Designing a minibinder against a Colwellia thioesterase

The target is the Tol-pal system-associated acyl-CoA thioesterase from Colwellia.

Target sequence: MPNIKYDYPVRIYYEDTDAGGIVYHTNYLKFCERARTEWLRELNANQSFFLEQNIGLVVRRVEMDNTASAKLDDLLIVTSWISEFKRASLVFTQQISDENNKLICSVVVRIACVNLQLSKPCAIPEKILGALKRVS

The starting binder, 87 residues long: SKKKKLKKKALKLSKIFKEEYEEDEDLDEDEKEYVKEFFDDIEEQLNGASDKTKVYVFYNESDKGDLIIILEEGNKTIIYDKEKKFK

The target's site includes a strand from V58 to N66, rich in charged side chains, and a neighboring surface around K86 to S89, A112 and S119 to A123. The binder pairs its third strand with the target's strand and lays its second helix and the preceding loop alongside.

All structures and outcomes here are computed predictions, untested by experiment. Each mutant is built on the incumbent, the best design so far, and compared with it. Every change is to the binder.

What does D30E+F38L do in the second helix? Result: the score is about level, and the incumbent stays. The longer E30 adds a salt bridge to the target's R87, and L38 lies against the target's R60 as phenylalanine does. Lost contacts between the binder's E31 and the target's C122 and A123 may offset any gain.

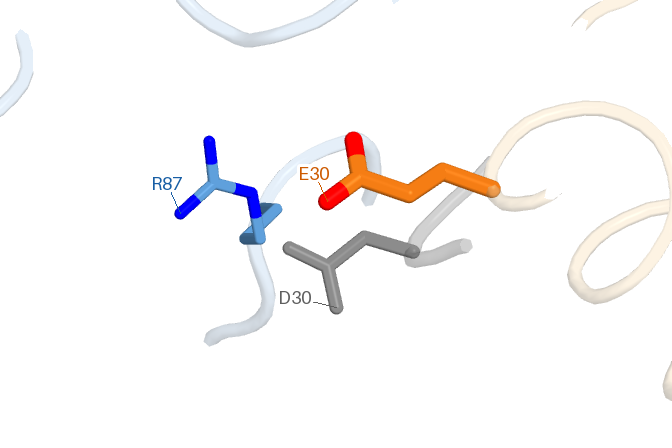
D30E beside the target's R87, with the old side chain gray, the new one orange and target residues blue. Each close-up shows one of several predicted models, with close polar atoms joined by dashes; the description keeps to bonds found in a majority of the models.

How does K82T fare in the third strand? Result: it ties with the incumbent and is set aside. K82 has a backbone hydrogen bond to the target's R60, whereas threonine only grazes that residue. The bond appears dispensable.

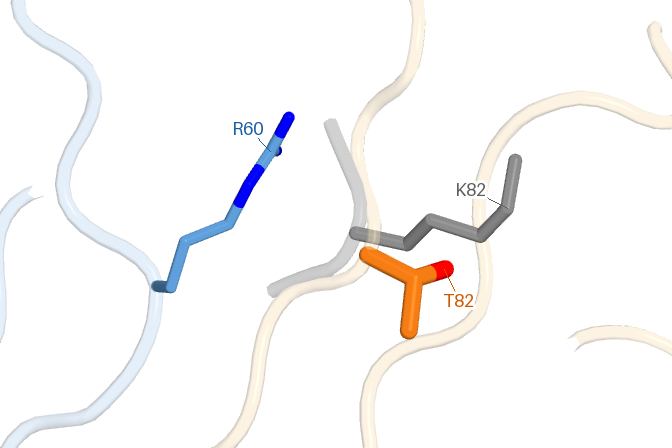
K82T beside the target's R60.

And F86Q, in the binder's tail? Result: the score hardly moves, so F86 stays. Neither residue holds a lasting contact with the target, which plausibly explains the indifference.

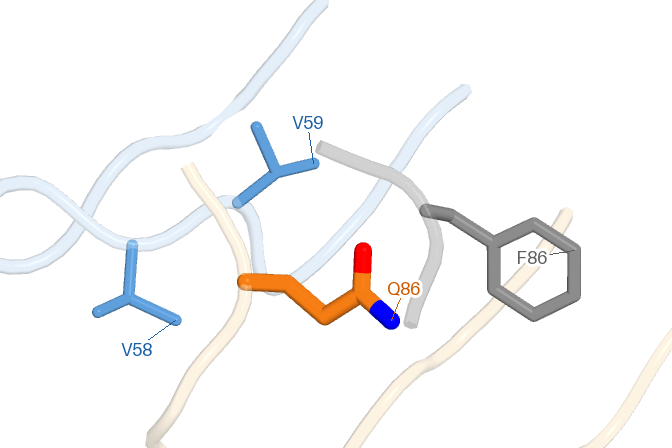
F86Q near the target's V58 and V59, with the old binder laid onto the new pose.

What happens when Y34F+Y80F removes two hydroxyls? Result: the mutant is superior by the score and becomes the incumbent. In the helix, Y34 rests on the target's S89, A112 and P121; F34 keeps S89 and A112 but trades P121 for R60 and R110. In the strand, F80 gives up a hydrogen bond to the target's R61 yet still lies against it. Plain rings may suit alanine and the hydrocarbon stems of arginines, though neither change can take the credit alone.

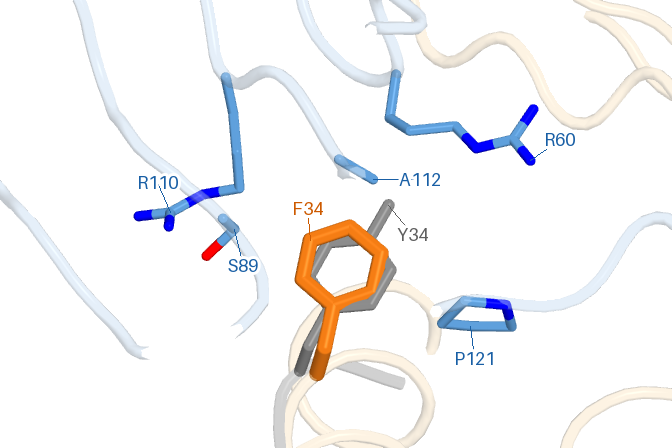
Y34F among the target's R60, S89, R110, A112 and P121.

What about Q45H, farther along the helix? Result: inferior by the score, it is dropped. Glutamine only brushes the target's R61, while histidine hydrogen-bonds to it. The binder's D41 stops packing against that arginine, so the new bond may come at a neighbor's expense.

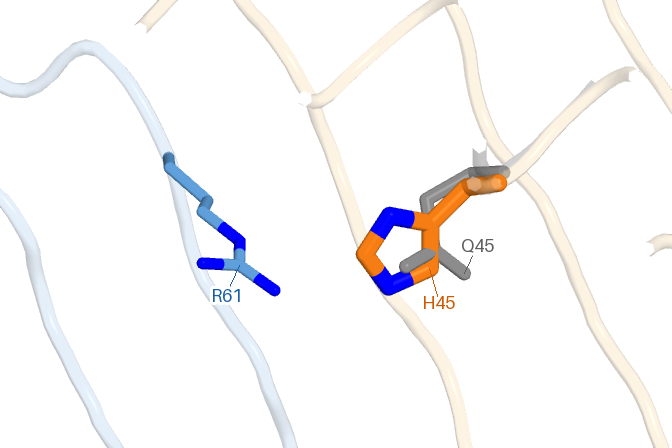
Q45H beside the target's R61.

How does the helix take F38M? Result: the incumbent remains superior. Methionine still lies against the target's R60, and the binder's E31 loses the target's C122. The level mutant containing L38 loses that contact too, so the contacts do not explain this decline.

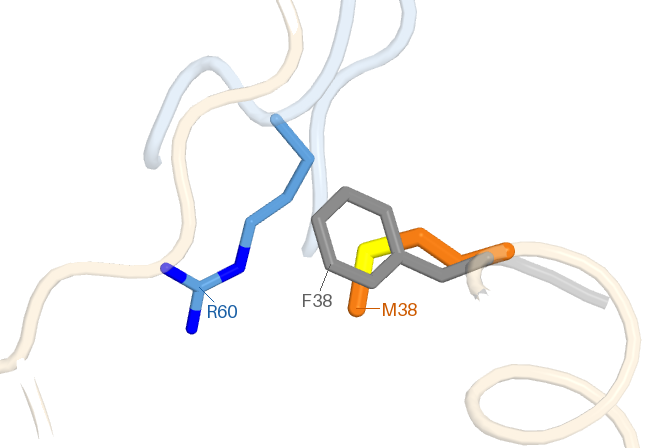
F38M beside the target's R60.

What comes of K76Y+K84Y? Result: this pair is far inferior by the score and is discarded. In the incumbent, strand residue K76 rests on the target's D65, and tail residue K84 skims the target's S119. The mutant has no reliable predicted placement. Replacing flexible lysines with bulky rings, one beside an acidic stretch, may be responsible, but the two cannot be separated.

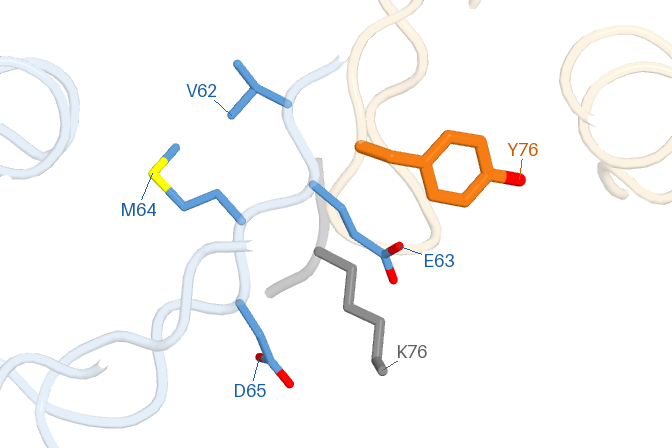
K76Y near the target's V62, E63, M64 and D65, with the mutant laid onto the incumbent's pose.

Where does D24Y+F34Y leave the design? Result: it is inferior, and neither change is kept. Loop residue Y24 still touches the target's K120 but cannot form aspartate's salt bridge, and the binder's D26 loses its bridge too, although E31 gains one. Y34 hydrogen-bonds to the target's R60 and shifts from S89 and R110 toward P121. Either the lost charge or the restored hydroxyl could be costly.

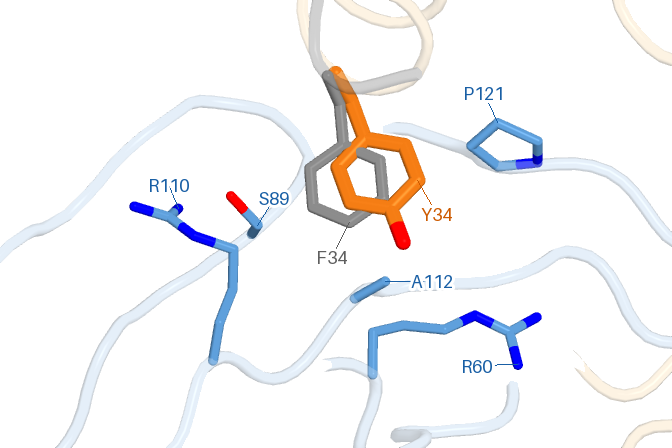
F34Y among the target's R60, S89, R110, A112 and P121.

What does F34H+K76R bring? Result: by the score it is inferior, so the incumbent holds. The more polar H34 leaves phenylalanine's patch for the target's K86. R76 forms a salt bridge with the target's E63 but also approaches the like charge of R61. Both the vacated patch and repulsion are plausible causes.

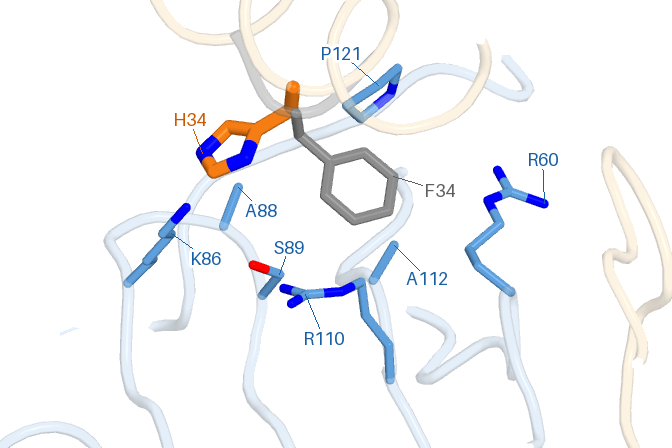
F34H with the target's R60, K86, A88, S89, R110, A112 and P121.

And F34R+I78Y? Result: the mutant is far inferior and goes no further. No trustworthy pose emerges to compare with F34 on its patch and I78 against the target's E63. Arginine would bring positive charge near the target's R60 and R110, and tyrosine might crowd the paired strands, but both are conjectures.

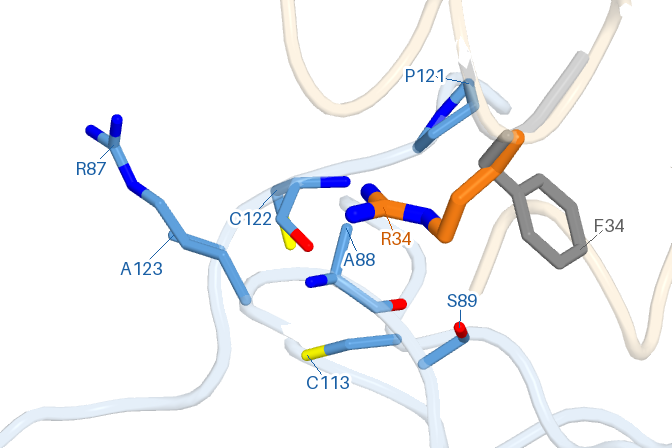
F34R near the target's R87, A88, S89, C113, P121, C122 and A123, with the mutant laid onto the incumbent's pose.

How does the tail respond to F86S? Result: the score is essentially unchanged, and so is the incumbent. F86 here rests on the target's G56 and L116, while serine touches S119 instead. Like glutamine earlier, serine suggests that the ring is optional at this stage.

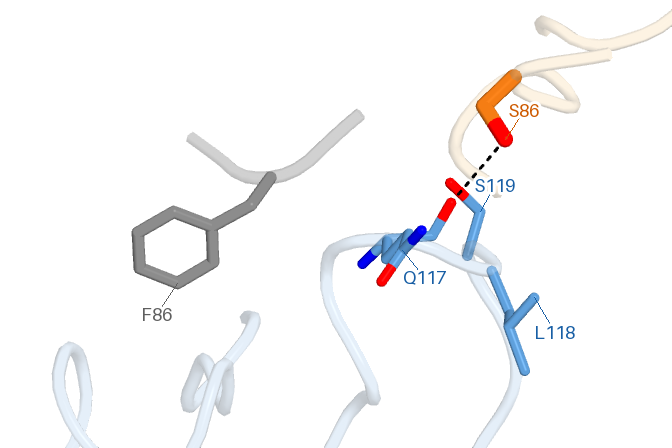
F86S near the target's Q117, L118 and S119, with the old binder laid onto the new pose.

What if E31G removes a side chain from the helix? Result: superior by the score, this mutant takes over. Glutamate lies against the target's P121 and C122, whereas glycine scarcely reaches P121. Meanwhile the binder's D30 gains the target's A123, and its D26 gains L118. Glycine usually destabilizes helices, but removing a charged group from this largely nonpolar spot may let its neighbors settle closer.

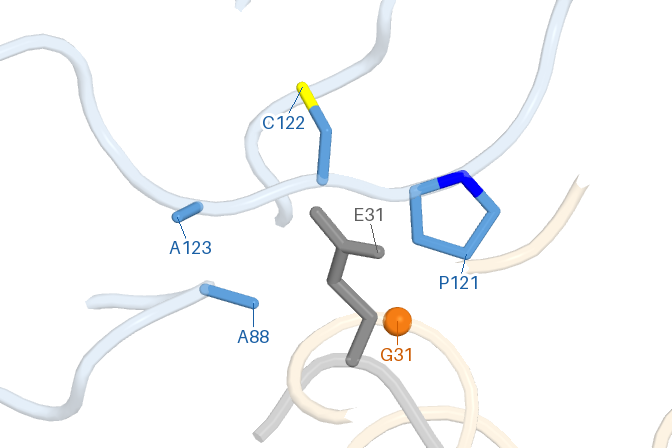
E31G beside the target's A88, P121, C122 and A123.

What follows from the loop changes D28E+E83T? Result: the mutant is superior and becomes the incumbent. D28 only grazes the target's P121 to A123, while the longer E28 packs against C122. Position 83 stays marginal to the target's R60, but the binder's K85 gains the target's V114 and S119. Extra reach and a resettled tail could both contribute.

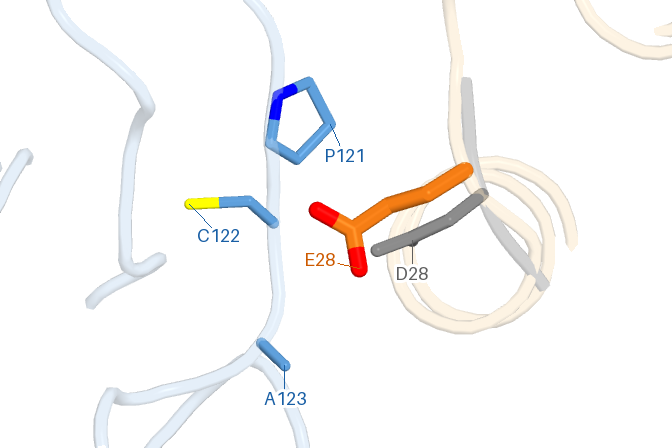
D28E beside the target's P121, C122 and A123.

How does F34Y+K82I compare? Result: the score marks it inferior, and it is left behind. Y34 keeps the target's S89, A112 and P121, where F34 now sits, but loses R60. I82 gains a backbone hydrogen bond to that arginine, while the binder's K85 loses its own, along with the target's V114 and S119. The hydroxyl is again suspect, but so is the shifted tail.

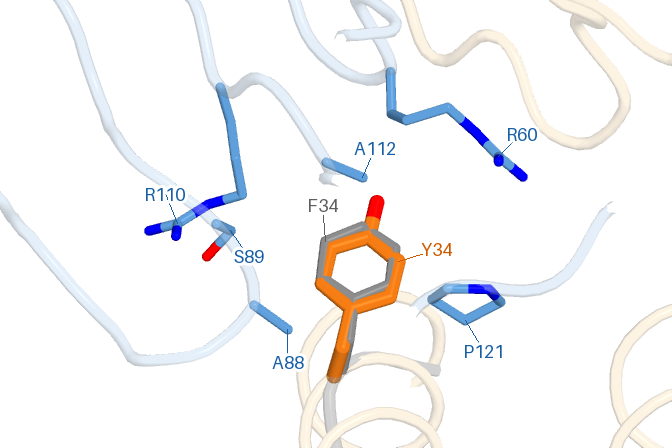
F34Y among the target's R60, A88, S89, R110, A112 and P121.

What of D24Y+E28I in the loop before the helix? Result: it is far inferior by the score, and the incumbent stands. I28 packs on the target's C122 and adds A123, but Y24 again forfeits the salt bridge to K120, and the binder's D30 loses its bridge to the target's R87. Near these basic residues, negative charge seems worth more than added hydrophobic contact.

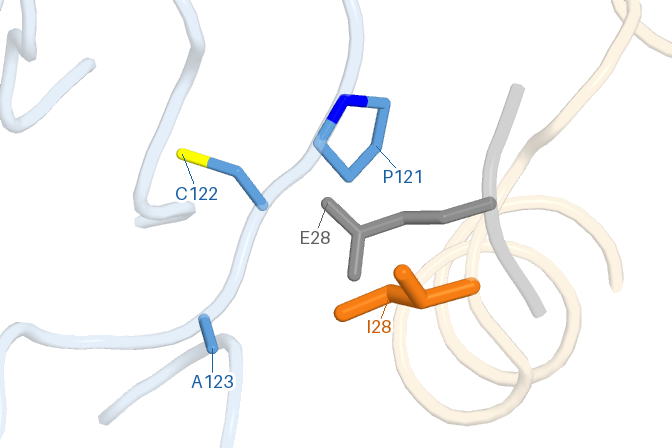
E28I beside the target's P121, C122 and A123.

And what does D30A+F34N do? Result: this mutant is inferior and is not adopted. A30 keeps the target's A123 but loses the salt bridge to R87. The small, polar N34 touches the target's A88 and P121, abandoning R60, S89 and A112. Either loss could account for the decline.

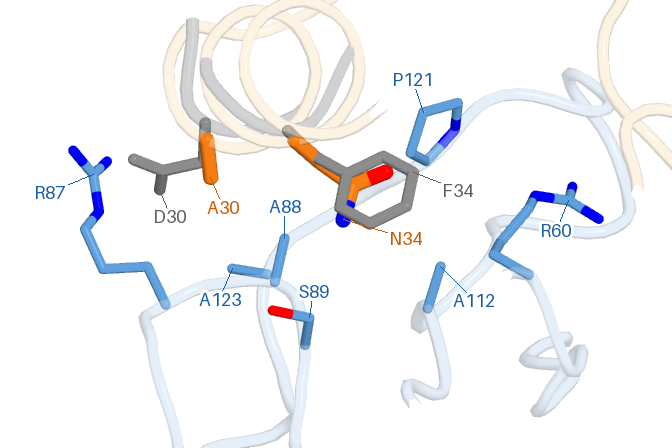
F34N and D30A with the target's R60, R87, A88, S89, A112, P121 and A123.

The best design overall carries D28E+E31G+Y34F+Y80F+E83T. It is far superior to the start by the score, and its interface is predicted with confidence.

Final sequence: SKKKKLKKKALKLSKIFKEEYEEDEDLEEDGKEFVKEFFDDIEEQLNGASDKTKVYVFYNESDKGDLIIILEEGNKTIIFDKTKKFK

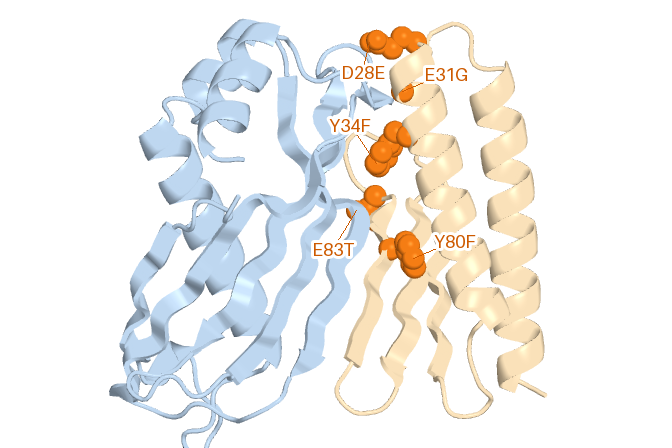
The final complex, with the target pale blue, the binder pale orange and side chains that differ from the start as orange spheres.

What, then, does this target want? The predictions favor backbone pairing of binder positions 75, 77, 79 and 81 with the target's N66, M64, V62 and R60, with the tail anchored at S119. They favor phenylalanine at binder position 34, over the target's S89, A112 and P121, although every alternative comes with a second change. The binder's F38 and F80 cover the target's R60 and R61, and glycine is preferred to glutamate at 31.

Around that core, the predictions favor acidic side chains: the binder's D24, D30, E37 and D41 meet the target's K120, R87, K86 and R61, while its E28 reaches C122. Binder positions 82 and 86 tolerate the polar replacements tried singly. The predictions weigh against methionine at 38 and histidine at 45 and, less certainly because those changes come in pairs, against polar or charged groups at 34, tyrosines at 76, 78 or 84, and stripping charge from the acidic loop.